# Side-chain replacements in a minibinder against a bacterial histidine phosphatase family protein

The target was a bacterial protein of the histidine phosphatase family. Its site consisted mostly of loops, with a few helix and strand residues, and mixed charged, polar and hydrophobic side chains.

Target sequence: MLLAVLGSMGTLAQAQVSDAAPKFVERMADRALLERVRQGGYVLYLRHGTTDNSRADQVPLGDFKDCSRQRVLNEEGRQLAVQVGQFIRQARIPVSQVLHSPLCRARDTAQLAFAQQPGGLQQVDGLLYTANLTQAEKQPVLKVTRQWLSEPVSRGSNRVIVAHAPNMADLIGYFVRPEGTVVIVQPQGQGQFAYVASIPPKLWPSLLAP

Starting binder, 71 residues: MIEKIEKFLKENGLESKVPKSSYESLVKIYKNDPEALKNVDDVELLLDIKVRIGDKKKVEEFLEIIEEVVK

Predicted complex (target, then binder):
């Protein structure tokens, strides 16, 4: 009924906008973006490699060092981690800082991808996998994740964060996939950051082609 | 709709194996990104829940309920 949608052209448009939360829309990186990333100032958020799906994280997790109670990388995931690290180096992307989640799958991905990183790798306990946490437990984790996504990056370099898909989903509605995808983020300080683009593993050859 | 998940878990004694935070997160992921449902191996949380449930029939029932809830 026309009157039942009073203001409905505006309200239906506004109601449709307010009722339908926008789906996150991925953008694929291009060569121009890679050139900007080579100049530095970005965060590269890397979802860890593929895992052995016959195992589950113990809930709640106890000792993060005990990989026997976690879902860990499988062989394909280890090879993927090495490959992504090789792509980043082939792209000549400068990296001054590599942070990783304390979980074995993220730590192992970081170690495999950035084995020769000058200054080493830094574990950040607040980059935990959020999907098994309550809303209260998520808040300090998301605060730390947001802080590292927003913290300015040294001129001429980039920060890498090796972590999980649910953290990004909780922050901006983006479930990062597949494993090994690099999400390019522009830090803006004070908890603010902007999503720029994504580099799934299969995109790297086209970006690196002569 | 979450109530259907809660009822299923309670009736099957699975409440301690699939906490509310886990299935709420799962529903949120799939509602925000329906394509994730098509690629089950990409959603680590679902893989974790399947292992915790264990019983194949209960896993199938759980998945049917999730699909219903997220539609």
């Amino acid at each position: 009924m026309l009157l039942a949608v009073l203001g409905s052209m505006g309200t239906l448009a506004q109601a449709q906008v307010s009722d339908a939360a926008p789906k996150f829309v991925e953008r694929m990186a291009d060569r121009a973006l890679l050139e900007r990333v080579r100049q530095g100032g970005y965060v590269l958020y890397l979802r860890h490699g593929t895992t052995d799906n016959s195992r589950a994280d113990q809930v709640p997790l106890g000792d993060f060092k005990d990989c026997s109670r976690q879902r860990v990388l499988n062989e394909e995931g280890r090879q993927l981690a090495v490959q992504v690290g090789q792509f980043i180096r082939q792209a000549r992307i400068p990296v001054s800082q590599v942070l990783h989640s304390p979980l074995c799958r993220a730590r192992d991905t970081a170690q495999l991808a950035f084995a020769q990183q000058p200054g080493g790798l830094q574990q950040v306990d607040g980059l935990l996998y959020t999907a098994n946490l309550t809303q209260a437990e998520k808040q300090p984790v998301l605060k730390v994740t947001r802080q590292w996504l927003s913290e300015p990056v040294s001129r001429g370099s980039n920060r890498v964060i090796v972590a999980h898909a649910p953290n990004m989903a909780d922050l901006i509605g983006y479930f990062v996939r597949p494993e090994g995808t690099v999400v390019i983020v522009q830090p803006q300080g004070q908890g603010q950051f902007a999503y720029v683009a994504s580099i799934p593993p299969k995109l790297w050859p086209s970006l690196l082609a002569p | 709709m979450i109530e259907k998940i809660e009822k299923f878990l309670k009736e099957n004694g699975l409440e301690s194996k699939v906490p509310k935070s886990s299935y709420e997160s799962l529903v949120k992921i799939y509602k925000n990104d329906p394509e994730a449902l098509k690629n089950v191996d990409d959603v680590e949380l679902l893989l974790d829940i399947k292992v915790r449930i264990g019983d194949k029939k209960k896993v199938e029932e759980f998945l049917e309920i999730i699909e219903e809830v997220v539609k």

Every structure and binding outcome described here came from computation rather than experiment. Each mutant was made from, and compared with, the best design so far, called the reference. The first reference was the starting binder, which could not be placed reliably on the target.

## Arg52Lys

The predicted outcome of Arg52Lys was a loss of binding. This replacement in binder helix 4 kept the positive charge but gave up arginine's broad hydrogen-bonding group. Neither design had a dependable pose, so contacts could not explain the loss.

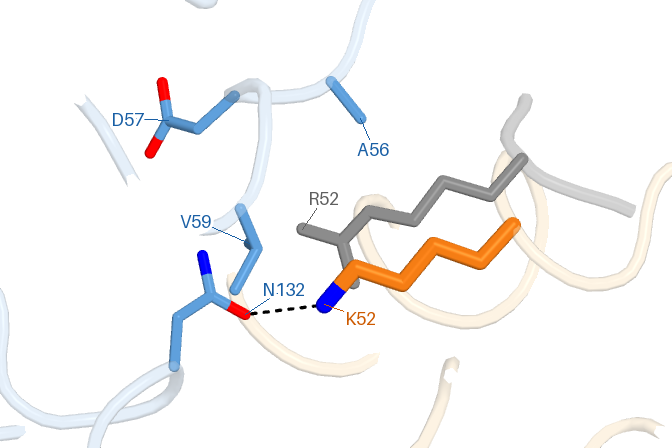
Arg52Lys, with the old side chain in gray, the new one in orange, and target Ala56, Asp57, Val59 and Asn132 in blue. Here and below, any dashes link polar atoms that lie close in one sampled model; the discussion ignores those that don't recur across predictions.

## Ser25Arg and Val51Ala

Relative to the reference, Ser25Arg with Val51Ala weakened the modelled association. Helix 2 gained a long, charged side chain, and helix 4 lost some hydrophobic surface. The placement remained uncertain, and neither replacement could be singled out.

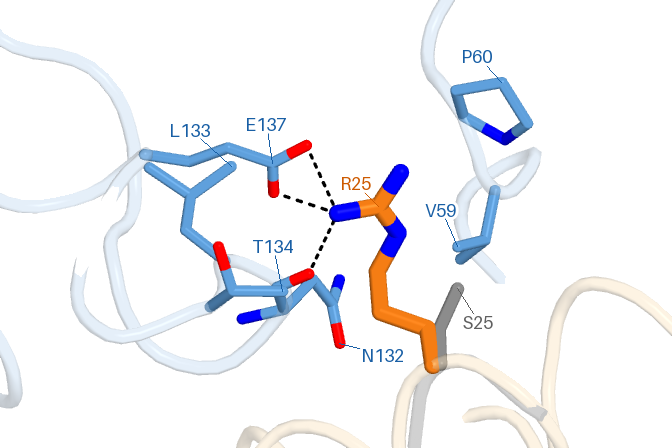
Ser25Arg near target Val59, Asn132, Leu133 and Glu137, with the old binder laid onto the new pose.

## Glu44Ser and Val51Lys

With Glu44Ser and Val51Lys, predicted binding worsened. Removing an acid and adding a lysine made helix 4 more positive, but without a reliable pose the cause stayed unresolved. The starting binder remained the reference.

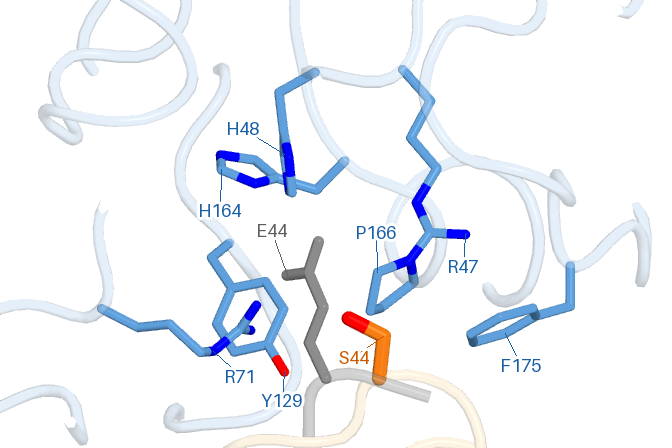
Glu44Ser near target Arg47, His48, Arg71 and Tyr129.

## Val40Ser and Leu45Ile

Against the reference, the mutant carrying Val40Ser and Leu45Ile was predicted to bind far more strongly. The binder now took up a well-defined position. Ile45, in helix 4, packed against target Ala131 and formed a backbone hydrogen bond with target Tyr129, whereas Ser40, in a loop, made no lasting target contact.

Isoleucine's branching close to the backbone may have suited the small alanine, or serine may have favored a useful loop shape, but their effects were not separated. Both were carried forward.

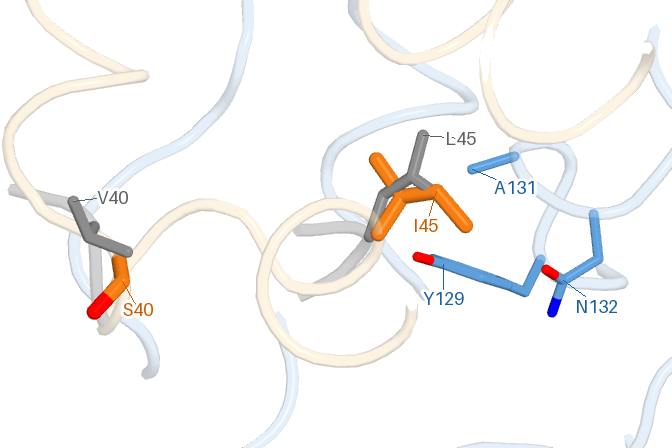
Leu45Ile and Val40Ser, with target Tyr129, Ala131 and Asn132.

## Ser22Thr and Val51Ser

When Ser22Thr and Val51Ser were made, binding was expected to be far poorer. In the reference, binder Ser22 had grazed target Ala131 and Asn132, and binder Val51 had rested against target Ala56. The mutant had no dependable pose. Losing a hydrophobic contact at position 51 was a plausible cause, although threonine's extra methyl group could also have interfered.

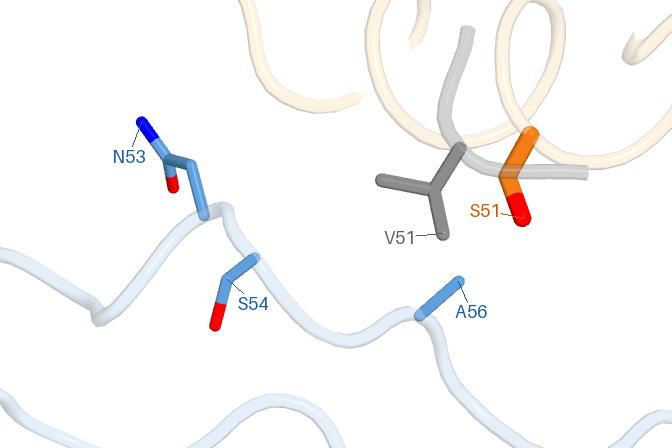
Val51Ser beside target Asn53, Ser54 and Ala56.

## Asp33Trp and Ile45Tyr

The computed outcome of Asp33Trp with Ile45Tyr was a large loss of binding. Binder loop residue 33 traded its salt bridge to target Arg177 for packing against Tyr174, Phe175 and Arg177. Binder Tyr45 still met target Ala131 and reached Pro166 and Phe175, but lacked the backbone hydrogen bond to Tyr129.

Elsewhere, binder Glu44 and Arg52 gained packing, while Ser21 lost its contact with target Leu133 and Ser25 its hold on target Ala131. The added aromatic surface apparently did not repay the lost polar bonds and the loosening of helix 2.

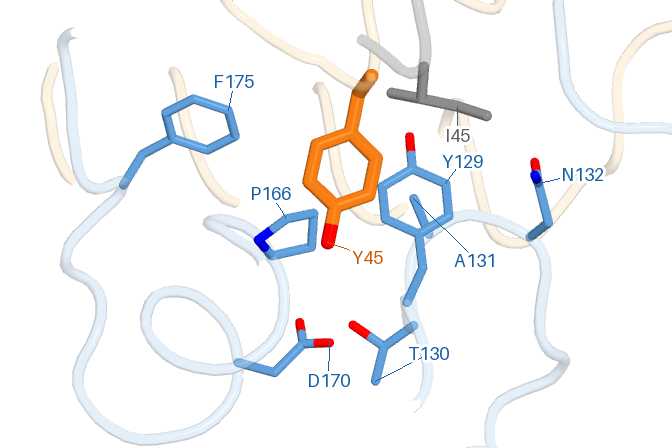
Ile45Tyr among target Tyr129, Ala131, Pro166 and Phe175.

## Asp41Lys and Arg52Glu

Relative to the reference, Asp41Lys with Arg52Glu greatly weakened the predicted association. Binder Arg52 had hydrogen-bonded to target Asn132 and the backbone of Asp57, while binder Asp41 had only brushed target Asn53 and Glu179. Glutamate could not donate such bonds and would have brought negative charge toward Asp57. That may explain why the mutant lost its defined pose, though either charge reversal could have contributed.

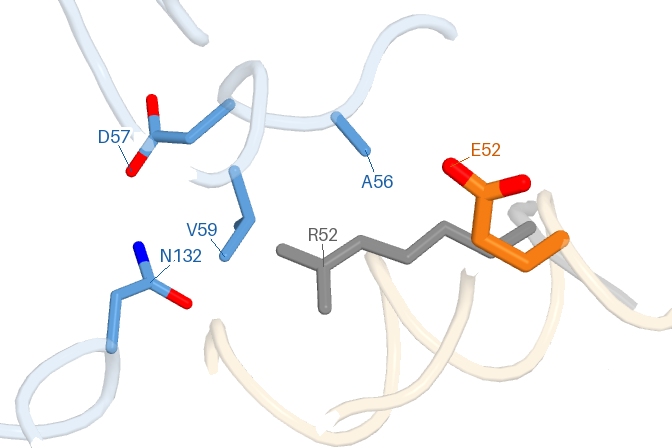
Arg52Glu near target Ala56, Asp57, Val59 and Asn132, with the mutant laid onto the earlier pose.

## Ser25Trp and Asp41His

For Ser25Trp with Asp41His, modelled binding worsened sharply. Binder Ser25 had fitted against target Ala131, hydrogen-bonding to its backbone and to target Lys138, whereas Asp41 had made only glancing contacts. The mutant could not be placed reliably. Tryptophan was probably too large for the serine's niche, but an effect of His41 could not be excluded.

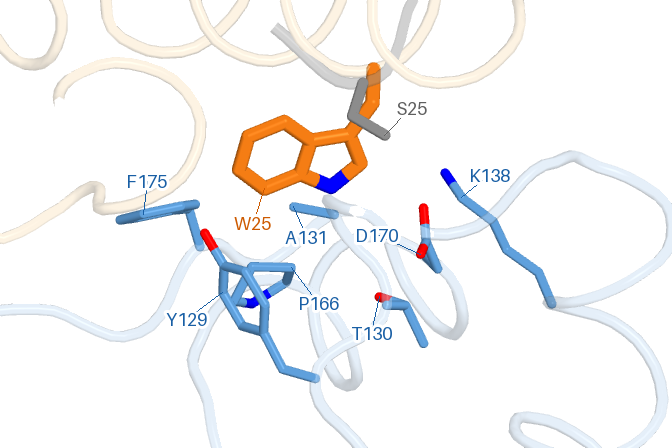
Ser25Trp near target Ala131, Lys138 and Asp170, with the mutant laid onto the earlier pose.

## Glu35Lys and Leu37Ile

Compared with the reference, Glu35Lys with Leu37Ile was about equivalent in predicted binding. Neither helix 3 position held a persistent target contact before or after, which probably explained why even a charge reversal was tolerated. The pair was not retained.

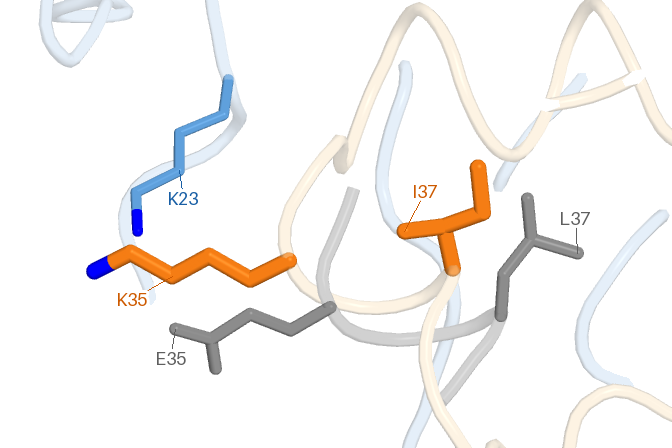
Glu35Lys and Leu37Ile, with target Lys23.

## Asp48Glu

Once Asp48Glu was made, binding was expected to be better. In helix 4, Asp48 had touched target Ala56, formed a salt bridge with Arg71 and hydrogen-bonded to the backbone of Asp57, despite their like charges. Glu48 lost that hydrogen bond but kept the other interactions, adding packing against target Asp57, Arg71 and Tyr129 and a hydrogen bond to Asn132. Binder Arg52 also settled against target Ala56.

The extra methylene group seemed to let the acid reach more of the site while staying paired with arginine. This mutant became the reference.

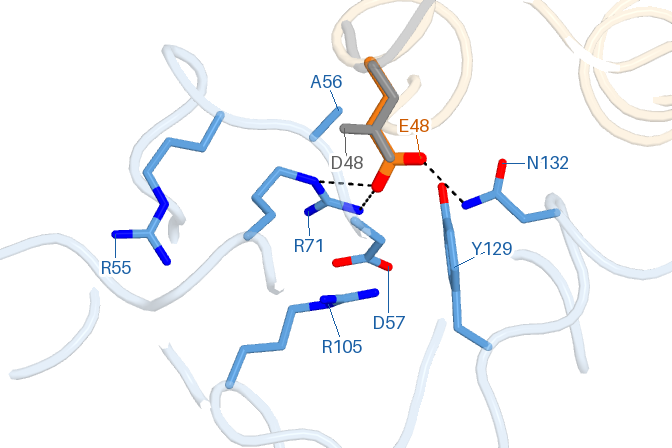
Asp48Glu among target Ala56, Asp57, Arg71, Tyr129 and Asn132.

## Val51Phe

The predicted outcome of Val51Phe was a large loss of binding. Binder Val51 had lain against target Ser54, Arg55 and Ala56, and with phenylalanine no dependable pose remained. The rigid ring was presumably too bulky to fit against this target loop.

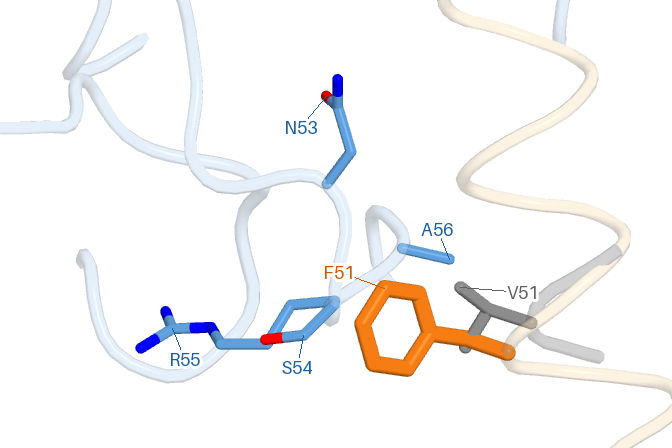
Val51Phe beside target Asn53, Ser54, Arg55 and Ala56, with the mutant laid onto the earlier pose.

## Glu48Asp and Glu60Lys

Relative to the reference, Glu48Asp with Glu60Lys weakened the computed association. Asp48 regained its hydrogen bond to the target Asp57 backbone but gave up glutamate's wider packing and its bond to target Asn132. Binder Arg52 left target Ala56, and binder Lys28 came near the like-charged target Lys138. Position 60, in helix 5, had no stable target contact in either form. The result was consistent with undoing the earlier gain at position 48.

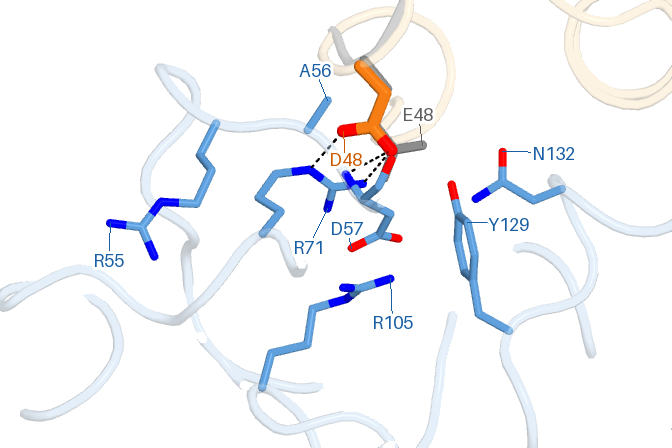
Glu48Asp among target Ala56, Asp57, Arg71, Tyr129 and Asn132.

## Pro19Thr and Leu47Ile

With Pro19Thr and Leu47Ile, predicted binding worsened greatly. Pro19, in a binder loop, had leaned on target Val59, and Leu47, in helix 4, on target Asn53. The mutant's placement was uncertain. A more flexible loop or altered helix packing could have been responsible.

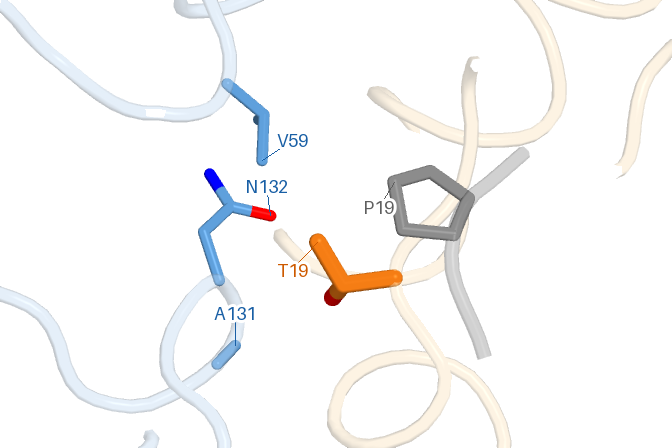
Pro19Thr near target Val59, Ala131 and Asn132.

## Val43Trp and Glu48His

Against the reference, Val43Trp with Glu48His gave far weaker modelled binding. Histidine removed the negative charge that had paired with target Arg71, and tryptophan added bulk at a loop position that had only skimmed target Phe175. Either change might have caused the accompanying loss of a defined pose.

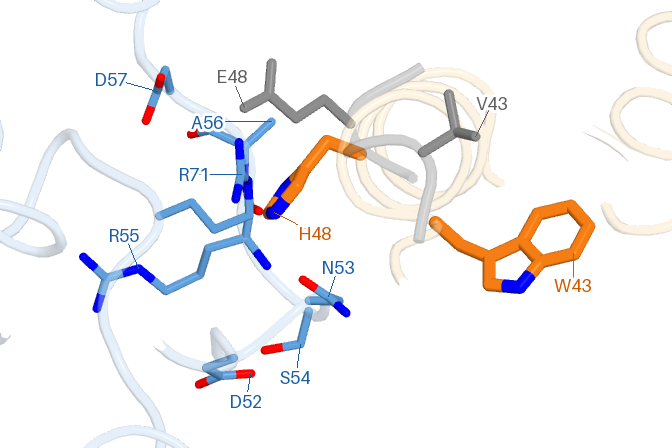
Glu48His and Val43Trp, with target Ala56, Asp57 and Arg71 and the mutant laid onto the earlier pose.

## Val43Ile and Glu48Asp

When Val43Ile and Glu48Asp were made, binding was expected to be comparable. Asp48 kept the salt bridge to target Arg71 with less packing, while Ile43 extended onto target Phe175 and Arg177. In helix 2, Ser21 and Ser22 gained hydrogen bonds to the target backbone, but Ser21 lost its bond to target Asn132 and its packing against Leu133 and Thr134. Isoleucine may have offset the cost of the shorter acid. The reference was unchanged.

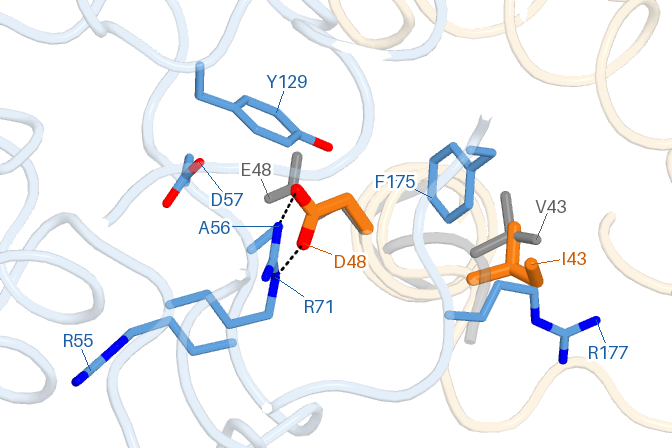
Glu48Asp and Val43Ile, with target Asp57, Arg71, Phe175 and Arg177.

## Glu48Asp and Val51Leu

The predicted outcome of Glu48Asp with Val51Leu was a gain in binding. Leu51 kept valine's contacts with target Arg55 and Ala56 and met Asn53 in place of Ser54. Asp48 again packed less widely than glutamate but stayed paired with target Arg71. Binder Glu44 switched a salt bridge from target Arg71 to Arg105, and binder Asp33 reached target Phe175. Binder Asp42 and Leu47 lost packing against target Arg47 and Asn53, respectively.

Because aspartate had been the poorer acid alongside Val51, the gain pointed to leucine, which plausibly offered more reach than valine without phenylalanine's rigid bulk. Both replacements were kept.

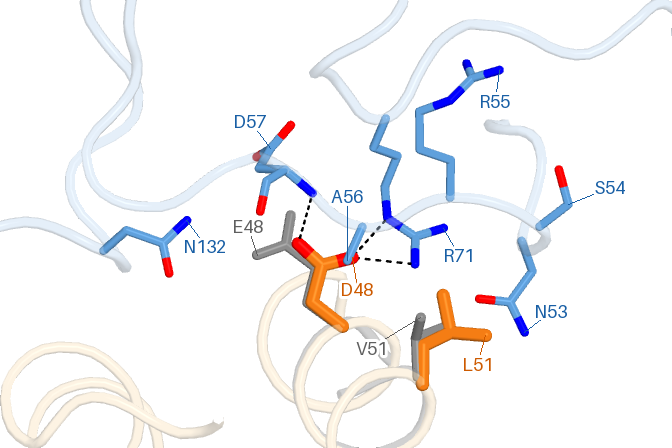
Glu48Asp and Val51Leu, with target Asn53, Arg55, Ala56, Asp57 and Arg71.

## The design carrying Val40Ser, Leu45Ile and Val51Leu

This last mutant was the best overall, with a confidently modelled interface and far better predicted binding than the start.

Final sequence: MIEKIEKFLKENGLESKVPKSSYESLVKIYKNDPEALKNSDDVEILLDIKLRIGDKKKVEEFLEIIEEVVK

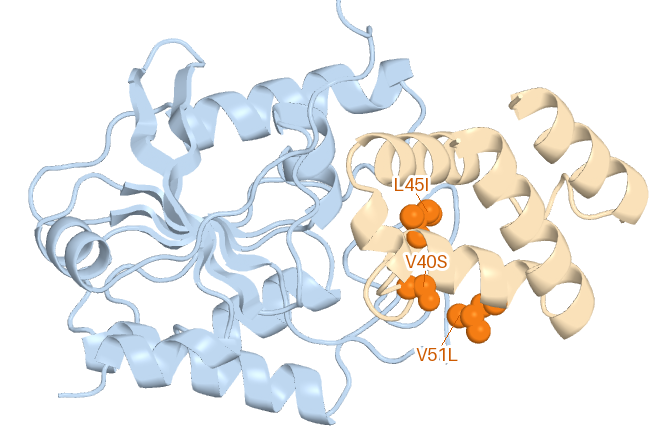
The final complex, with the target in pale blue, the binder in pale orange and the side chains that differ from the start as orange spheres.

The predictions favored an interface centered on binder helix 4. Acids faced the target's arginines, with Glu44 meeting Arg47 and Arg105, and residue 48 meeting Arg71. Glutamate was the better acid at 48 beside Val51 but was not tried beside Leu51. Medium-sized aliphatic side chains were favored at 51, against target Asn53, Arg55 and Ala56, and at 45, against target Ala131, although Ile45 arrived together with Ser40. Binder Arg52 supplied a hydrogen bond to the target Asp57 backbone.

Around this helix, the favored design kept small serines at 21, 22 and 25 along the target loop from Ala131 to Thr134, and Pro19 against target Val59. Binder Ile29, Ala36 and Val43 covered target Phe175, while binder Lys28, Asp33 and Asp42 paired with target Asp170, Arg177 and Arg47, respectively.

The predictions disfavored phenylalanine at 51 and, in the starting binder, lysine at 52. Paired replacements argued less directly against large aromatics at 25, 33, 43 and 45, small or charged residues at 51, and removing or reversing the charges at 44, 48 and 52.